# Notes on a minibinder for a proline-rich loop of a TIGR01244 family protein

The target was a TIGR01244 family protein from Rhodobacterales, and the binder was a 64-residue minibinder. The site posed a mixed chemical problem: a greasy, proline-rich loop with an exposed aromatic ring lay beside charged residues of both signs. A binder had to cover the first without burying the second unpaired.

Every structure and every statement about binding here was computed, the latter inferred from a predicted interface and never measured at the bench.

Target sequence: MDIRPLTDTFAVSPQITSADVAEIAAAGYRTVICNRPDDEVPPFVRAAEIRQAVEDAGLTFVDIPIVSRNISRSDIRRQREAILASDGPVLAYCASGTRSTITWMFGALESSTPEELIERAVKAGYPLGDLLPQLQTAAKSF

Starting binder: PEFSEKQRREIFEWLLRLIERNGGRISPEELFRRLFSAVNSSERYYEYLRETFREFQREMRRRQ

Computed backbone of the complex, before any changes:
């Protein structure tokens, strides 16, 4: 399992399978967010299959599919709301974890600086420094 | 983790659809890369995916 923490309460990972869910639960996560659209994957790793395993383990599953290179304001809002609604740490996944990370960064601007968010992403293995201007521009709306 | 017979069939059908969507113009190397990314890009799945992909290639040869 390749879990990449961004904060004490939020982590991302590459694509998971149903077999990974026991490890996710044992690590203390309470909510799993799927950011992977179903048309990117074979049936046995589609959202419904992963949801079944997550809910069978007593965890919450949220399906917020995000199309690559097309992260909307609605995606950002839904991701933020799902993180806030969780009764414990949240794991979000997509193909590599990059879409999950970017979406989280834009949703975290009310409580963290763009520079801090970039630093957390880089430490987790996501070299997103080029997003700094976009994050700085978005932060001015608060 | 070993793939079940059902999972292997789902991978085969998914690979066939991917080839069709690309008009038959996708290299075996690119096809495998997309499979690896789609299912799980961790090292523990690599050998299982590689073996499944070899089975797919053998099956495609039989159909020629």
């Amino acid at each position: 399992m390749d879990i990449r923490p961004l904060t004490d309460t939020f982590a991302v990972s590459p694509q998971i399978t149903s077999a990974d869910v026991a490890e996710i639960a044992a690590a203390g996560y309470r909510t799993v967010i799927c950011n992977r659209p179903d048309d990117e994957v074979p049936p046995f790793v589609r959202a419904a299959e992963i949801r079944q395993a997550v809910e069978d383990a007593g965890l919450t599953f949220v399906d917020i599919p995000i199309v690559s290179r097309n992260i909307s304001r609605s995606d950002i809002r839904r991701q933020r709301e799902a993180i806030l609604a969780s009764d414990g740490p949240v794991l979000a996944y997509c193909a590599s974890g990059t879409r999950s990370t970017i979406t989280w960064m834009f949703g975290a601007l009310e409580s963290s600086t763009p520079e801090e968010l970039i630093e957390r992403a880089v430490k987790a293995g996501y070299p997103l420094g080029d997003l700094l201007p976009q994050l700085q521009t978005a932060a001015k709306s608060f | 983790p070993e793939f079940s017979e059902k999972q292997r069939r789902e991978i085969f059908e998914w690979l066939l659809r991917l080839i069709e969507r690309n008009g038959g113009r996708i290299s075996p190397e690119e096809l495998f890369r997309r499979l690896f990314s789609a299912v799980n890009s961790s090292e523990r799945y690599y050998e299982y995916l590689r073996e499944t992909f070899r089975e797919f290639q053998r099956e495609m040869r039989r159909r020629q």

On the target, Val41, Pro42, Pro43 and Phe44 formed the greasy loop, with Asp39 and Glu40 just before it and Arg36 and Arg46 close by. Gln15, Thr17 and Asp20 formed a second, more polar patch. The binder set Phe3 and helix 1 against the greasy loop, the end of helix 2 against Arg36 and Pro42, and Asn40 and helix 3 against the polar patch. Each variant was built on the running best, which changed only when a variant was predicted to bind better.

## Helix 1 and the loop at Asn40

The first variant was I11L/N40S/S41A. In the starting design, which was the first running best, binder Ile11 packed against target Phe44, Asn40 hydrogen-bonded to target Asp20, and Ser41 only grazed target Pro14. With I11L/N40S/S41A, the predicted hold of the binder on the target loosened, and the running best stayed. The new side chains had no reliably modelled placement. Ser40 is shorter than Asn40 and may have reached the polar patch less well, but three substitutions came together and the blame cannot be divided.

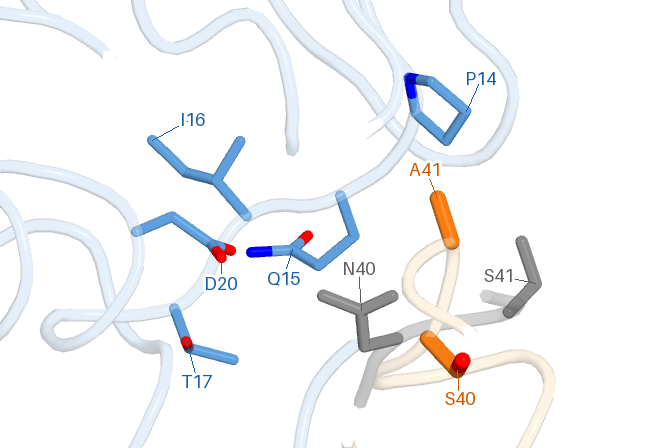
Close-up of N40S and S41A, with the old side chains in gray, the new ones in orange and target residues Pro14, Gln15, Ile16, Thr17 and Asp20 in blue. The close-ups each come from a single predicted structure, whose polar contacts are dashed; some don't hold up in repeat predictions, and the text doesn't count them.

The next variant, Q7L/E10Y, changed two neighbors on helix 1. Binder Gln7 lay against target Phe44, while Glu10 packed on Pro43 and its side chain hydrogen-bonded to the backbone of Phe44. If Q7L/E10Y were made, the binder was predicted to bind the target much worse, so it was set aside. The modelled pose was too uncertain to read new contacts from. Tyr10 is far bulkier than Glu10 and may have crowded the loop.

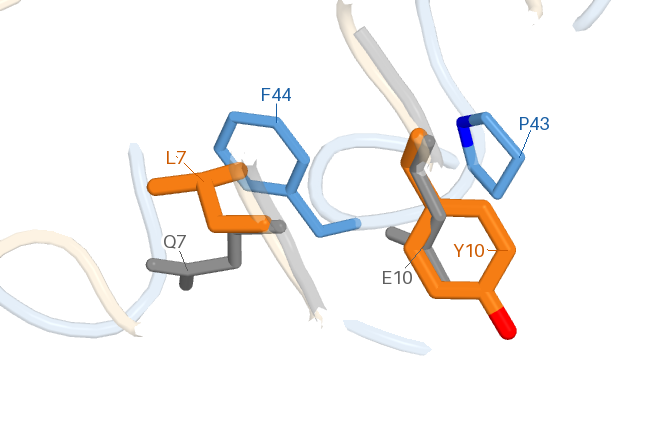
Close-up of E10Y and Q7L, the variant laid onto the earlier design's pose, with target residues Pro43 and Phe44.

I11L returned in I11L/A38Y/N40E. Ile11 and Asn40 held the contacts already described. Binder Ala38, on helix 2, sat lightly among target Gln15, Arg36, Glu40, Val41, Pro42 and Val45. Our model estimated that I11L/A38Y/N40E strongly diminished binding, and the running best was kept. No new contact could be assigned with confidence. A likely reason is size: Tyr38 put a large ring where a methyl group had been surrounded by target residues.

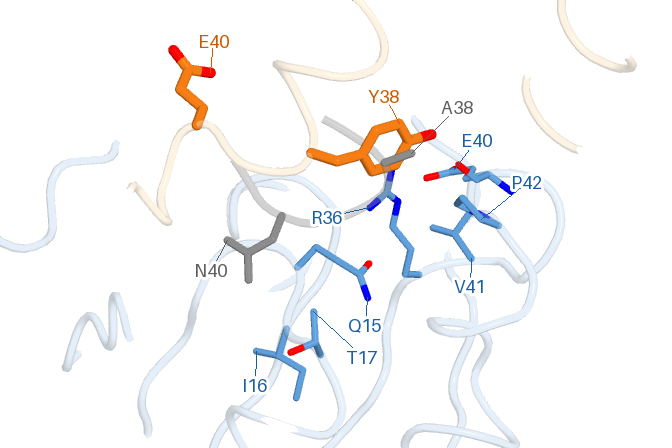
Close-up of A38Y and N40E, the variant laid onto the earlier design's pose, with target residues Gln15, Ile16, Thr17, Arg36, Glu40, Val41 and Pro42.

S37E/N40Q/R44K altered the polar side of the interface. The backbone of binder Ser37 hydrogen-bonded to target Arg36, Asn40 hydrogen-bonded to Asp20, and Arg44 formed a salt bridge with the same Asp20. With S37E/N40Q/R44K, the hold on the target was predicted to loosen, and nothing was carried forward. The new contacts stayed unresolved. Charge alone does not explain this, since Lys44 kept the positive charge and Glu37 placed a negative one near Arg36; the longer Gln40 may simply have fitted less well.

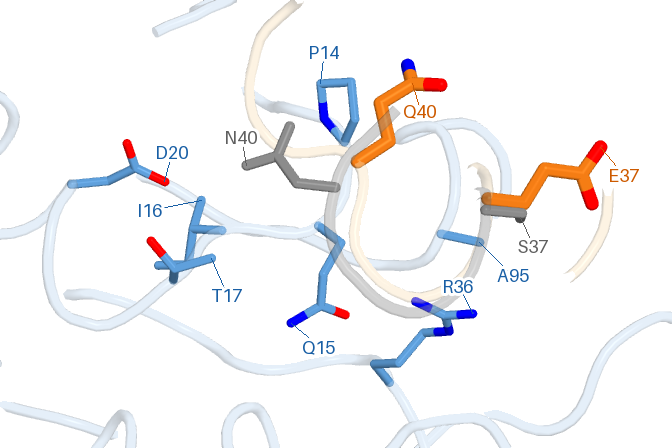
Close-up of N40Q and S37E, with target residues Pro14, Gln15, Ile16, Thr17, Asp20, Arg36 and Ala95.

Q7L/E10D/N40I touched both patches at once: Gln7 and Glu10 at the Pro43–Phe44 end, and Asn40 at Asp20. If Q7L/E10D/N40I were made, the binder was expected to bind far worse, and the running best stood. Its interface was not modelled clearly enough to list replacements. Ile40 has no polar group with which to replace the hydrogen bond of Asn40, which may have contributed.

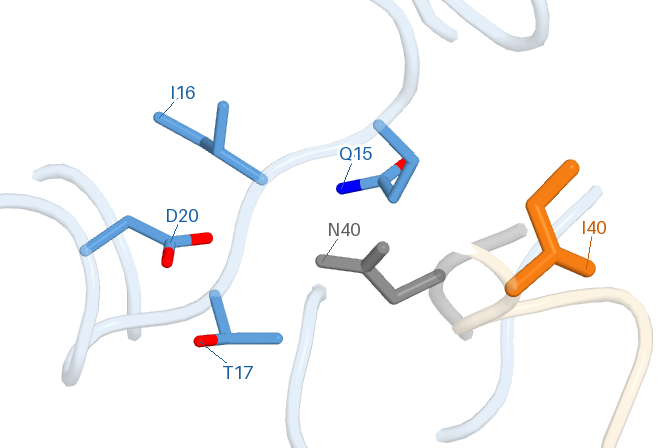
Close-up of N40I, with target residues Gln15, Ile16, Thr17 and Asp20.

## Ala38 and its surroundings

F3P/A38V/R44L/Y45N spread four substitutions across the binder. Phe3 packed on target Phe44, Ala38 sat in its ring of target residues, Arg44 paired with Asp20, and Tyr45 both packed on and hydrogen-bonded to target Thr17. Our model estimated that F3P/A38V/R44L/Y45N greatly diminished binding, so the running best was unchanged. None of the four new side chains had a dependable position. Pro3 lacks the aromatic ring that had covered Phe44, a plausible loss among several.

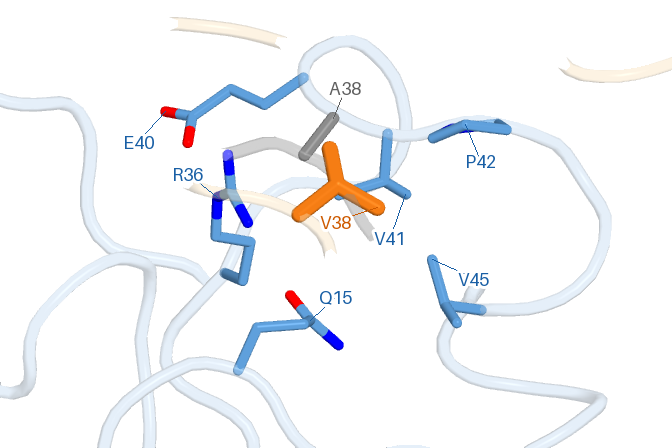
Close-up of A38V, with target residues Gln15, Arg36, Glu40, Val41, Pro42 and Val45.

R21H/A38M paired a lightly placed helix 1 residue with Ala38. Binder Arg21 came only just within reach of target Asp39, and Ala38 was placed as before. With R21H/A38M, the predicted hold on the target loosened greatly, and the variant was dropped. Its contacts could not be assigned. Met38 is much longer than alanine, so crowding is again a reasonable inference, though R21H was not tested apart.

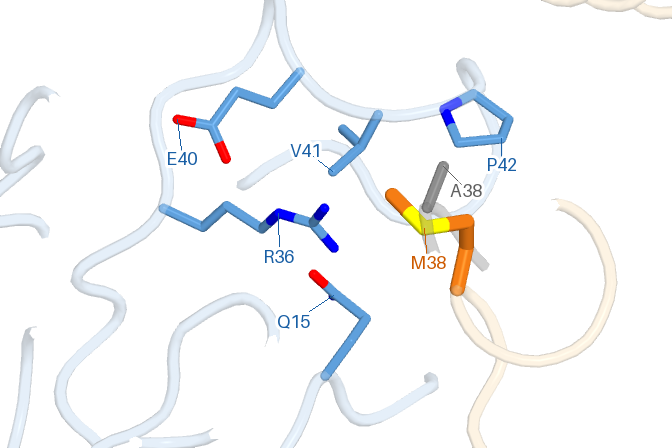
Close-up of A38M, with target residues Gln15, Arg36, Glu40, Val41 and Pro42.

## Residue 10, facing Pro43 and Phe44

E10Q/I11V/R44Q replaced Glu10, which contacted Pro43 and the Phe44 backbone; Ile11, which packed on Phe44; and Arg44, which paired with Asp20. If E10Q/I11V/R44Q were made, the binder was predicted to bind worse, and the running best held its place. The new arrangement was left unsettled by the modelling. Val11 is smaller than Ile11 and may have covered less of Phe44.

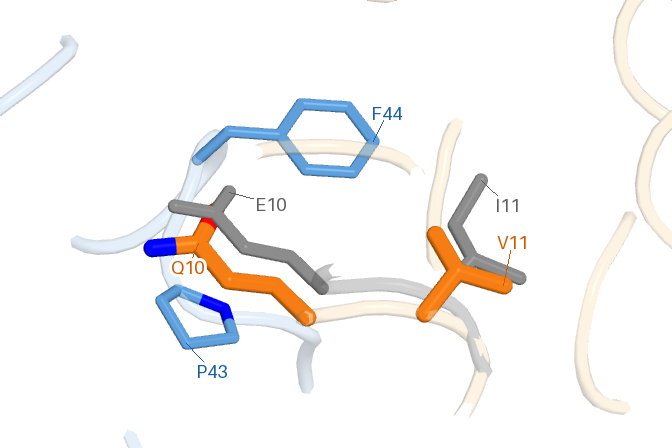
Close-up of E10Q and I11V, with target residues Pro43 and Phe44.

E2K/E10Q kept the change at residue 10 but paired it with one at Glu2, which had no steady target contact. Our model estimated that E2K/E10Q did not appreciably change binding, so neither substitution was carried forward. Here the pose was clear. Gln10 packed on Pro43 and Phe44 and its side chain still hydrogen-bonded to the Phe44 backbone; Lys2 stayed free of the target, and binder Arg44 gained a salt bridge with target Glu23. Gln10 probably served because it stays polar without needing a charge.

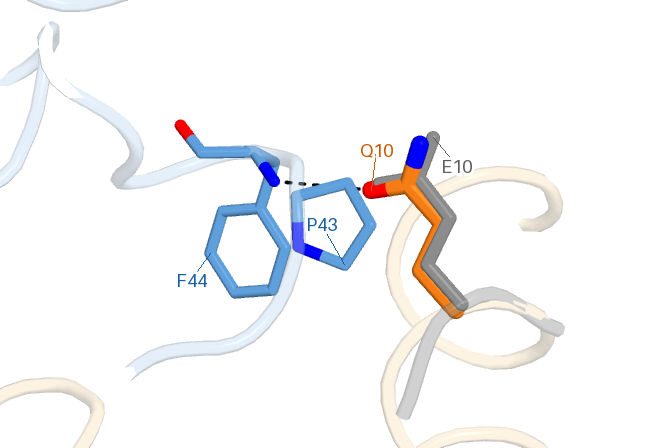
Close-up of E10Q, with target residues Pro43 and Phe44.

## From helix 2 back to the N-terminal loop

A38K/V39Y/Y45T changed Ala38, Val39, which packed on target Pro42 and Phe44, and Tyr45, which contacted Thr17. With A38K/V39Y/Y45T, the hold of the binder was predicted to loosen greatly, leaving the running best as it was. No trustworthy contacts emerged. Both Lys38 and Tyr39 are much larger than the residues they replaced, so poor fit is likely, without showing which mattered more.

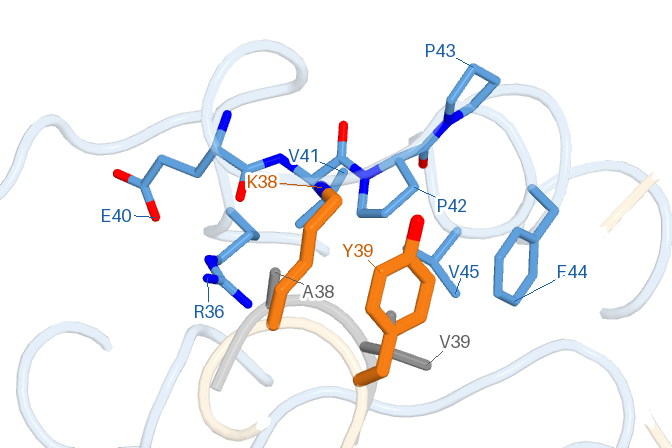
Close-up of V39Y and A38K, the variant laid onto the earlier design's pose, with target residues Arg36, Glu40, Val41, Pro42, Pro43, Phe44 and Val45.

S4T/E10Q combined the glutamine at residue 10 with a change at Ser4, which made no steady target contact. If S4T/E10Q were made, the binder was predicted to bind the target better, and it became the running best. Gln10 packed on Pro43 and Phe44 and kept its side-chain hydrogen bond to the Phe44 backbone, while Thr4 remained off the target. These are the contacts Gln10 made beside Lys2, so they do not explain why this pairing did better.

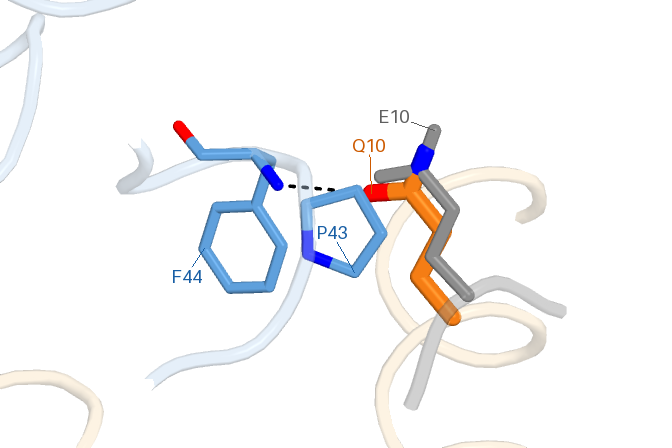
Close-up of E10Q, with target residues Pro43 and Phe44.

F3H/Q7I then changed two residues that both packed on target Phe44. Our model estimated that F3H/Q7I diminished binding, and the running best remained. The replacement contacts were not resolved. His3 keeps an aromatic ring but is more polar than phenylalanine, which may suit the greasy Phe44 surface less; Q7I is an equally untested suspect.

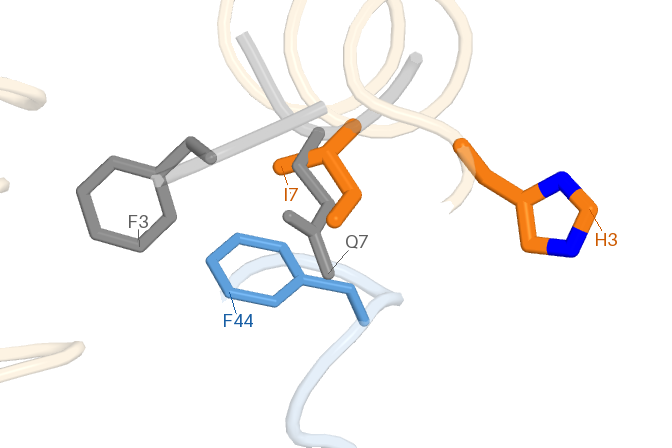
Close-up of Q7I and F3H, with target residue Phe44.

## Helix positions away from the steady contacts

R17S/N22H/E47P/Y48E changed four residues with no steady target contact in the running best, although Arg17 had sat near target Arg46 in the starting design. With R17S/N22H/E47P/Y48E, the predicted hold on the target tightened, and all four were carried forward. None of the new residues gained a steady contact. Removing a positive charge from the neighborhood of Arg46 may have helped, but the contacts do not settle it.

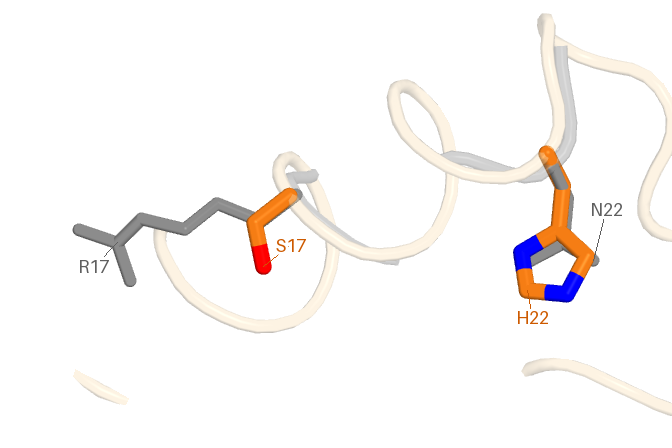
Close-up of R17S and N22H, where no target residue is close enough to be drawn.

F12I/I19V/Y45D involved two helix 1 residues that did not steadily touch the target, plus Tyr45, which packed on and hydrogen-bonded to Thr17. If F12I/I19V/Y45D were made, the binder was predicted to bind better, and it became the running best. Asp45 made no steady contact. Ser37 gained a hydrogen bond to target Arg36, while Asn40 lost its bond to Asp20 and Arg44 its salt bridges to Asp20 and Glu23. That net loss of contacts does not explain the gain, and it suggests that the Asp20 pairings were not essential in this setting.

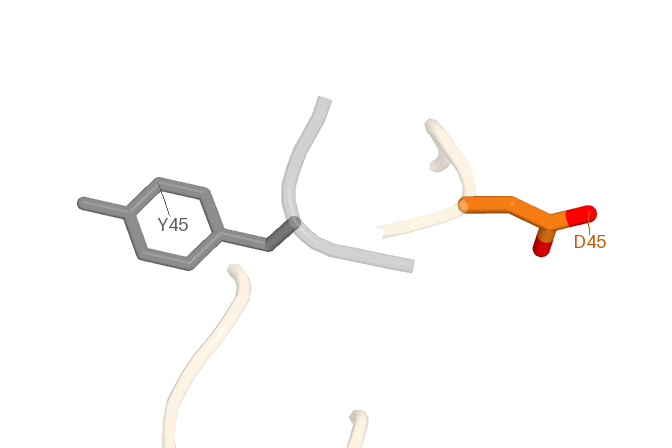
Close-up of Y45D, the old binder laid onto the new pose, where no target residue is close enough to be drawn.

## The center of helix 1 and the edge of helix 2

Q7N/W14A/A38S/S41A reached the center of the interface. Gln7 packed on Phe44, Trp14 covered target Glu40, Val41 and Pro42, Ala38 now packed on Val41, and Ser41 skimmed Asp20. Our model estimated that Q7N/W14A/A38S/S41A severely diminished binding, so the running best was retained. The resulting pose was unreliable. Ala14 removes a large aromatic surface from the greasy loop, the most evident loss among the four.

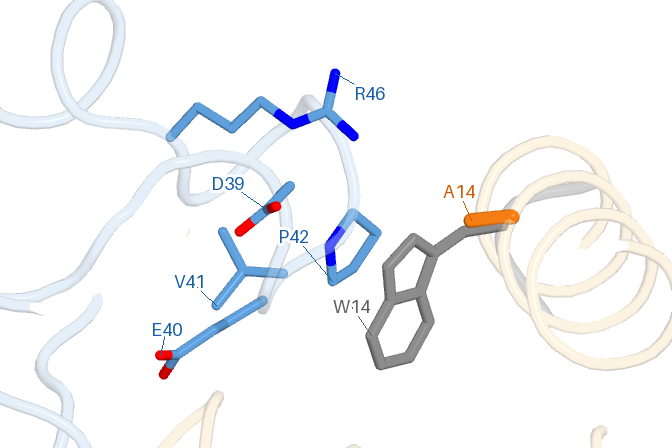
Close-up of W14A, the variant laid onto the earlier design's pose, with target residues Asp39, Glu40, Val41, Pro42 and Arg46.

F3Y/Q7N/Q10A/S41E changed three residues facing Phe44, with Gln10 also on Pro43, and Ser41 beside Asp20. With F3Y/Q7N/Q10A/S41E, the binder's hold was predicted to loosen greatly, and nothing was kept. Its new contacts could not be trusted. Ala10 is too small to offer the packing surface of Gln10, one probable cause among four changes.

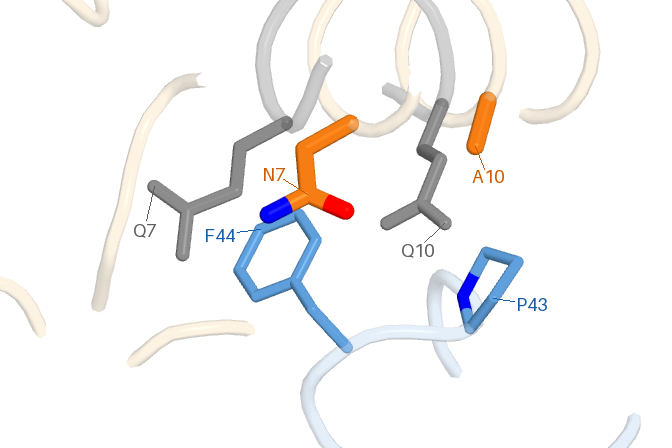
Close-up of Q10A and Q7N, with target residues Pro43 and Phe44.

P28D/S41A/Y46I changed Pro28 and Tyr46, neither in steady contact, and Ser41, which barely reached Asp20. If P28D/S41A/Y46I were made, the binder was predicted to bind better, and the variant became the running best. The three new residues made no steady contact. Ile11 gained packing on Pro42, while Gln10 lost its hydrogen bond to the Phe44 backbone. The extra greasy packing may have helped, but the cause remains unclear.

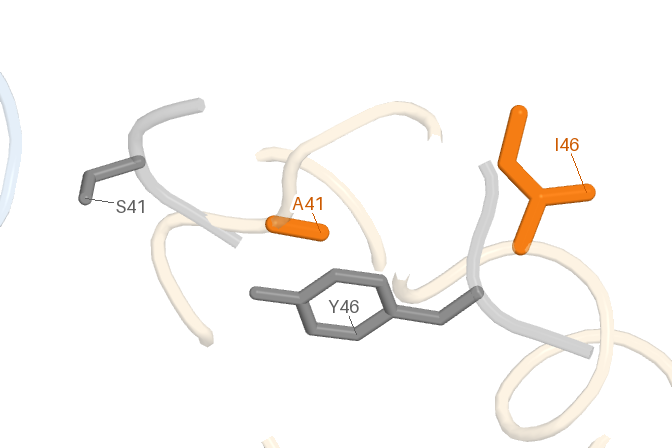
Close-up of S41A and Y46I, the old binder laid onto the new pose, where no target residue is close enough to be drawn.

This last variant was the overall best, predicted to bind far better than the starting design.

Final binder: PEFTEKQRRQIIEWLLSLVERHGGRISDEELFRRLFSAVNASERDIPELRETFREFQREMRRRQ

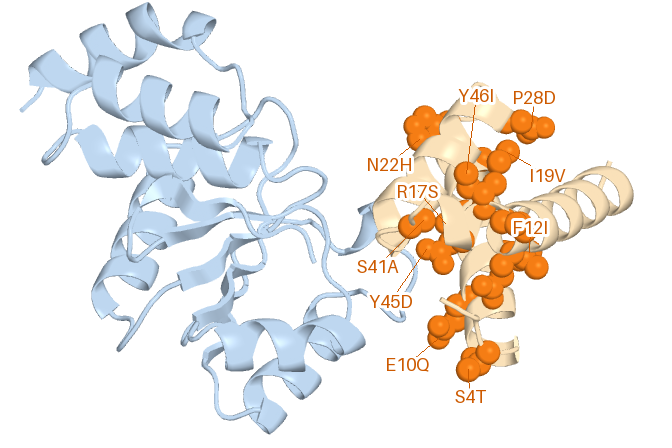
The whole final complex, with the target in pale blue, the binder in pale orange and the side chains that differ from the start as orange spheres.

## What this target wants from a binder

The predictions favored a greasy, closely fitted surface over Val41 to Phe44. In the final model, binder Phe3, Gln7, Gln10, Ile11 and Val39 all packed on Phe44, and Trp14 covered Glu40, Val41 and Pro42. Phe3 and Trp14 supplied aromatic surface, Ile11 and Val39 compact greasy surface. Every replacement tried at these four positions came in a losing combination, so their importance is likely but not isolated.

Residue 7 favored glutamine over leucine, isoleucine or asparagine, again only in combinations. Residue 10 favored a medium-length polar side chain: glutamine was neutral or better in two pairings and lost in a third alongside other changes, while tyrosine, aspartate and alanine appeared only in losing variants.

Residue 38 called for alanine. Tyrosine, valine, methionine, lysine and serine all accompanied large predicted losses, so added bulk there is best avoided, though none was tested alone.

Around the edge, polar partners suited the site: Ser37 for Arg36, Arg21 for the Asp39 backbone, and Asn40 for the Gln15 backbone. Changes at Asn40 never appeared in a winning variant, yet its earlier bond to Asp20 proved dispensable. Finally, several predicted gains came with substitutions outside the steady contacts, so those positions deserve exploration while the central packing is left intact.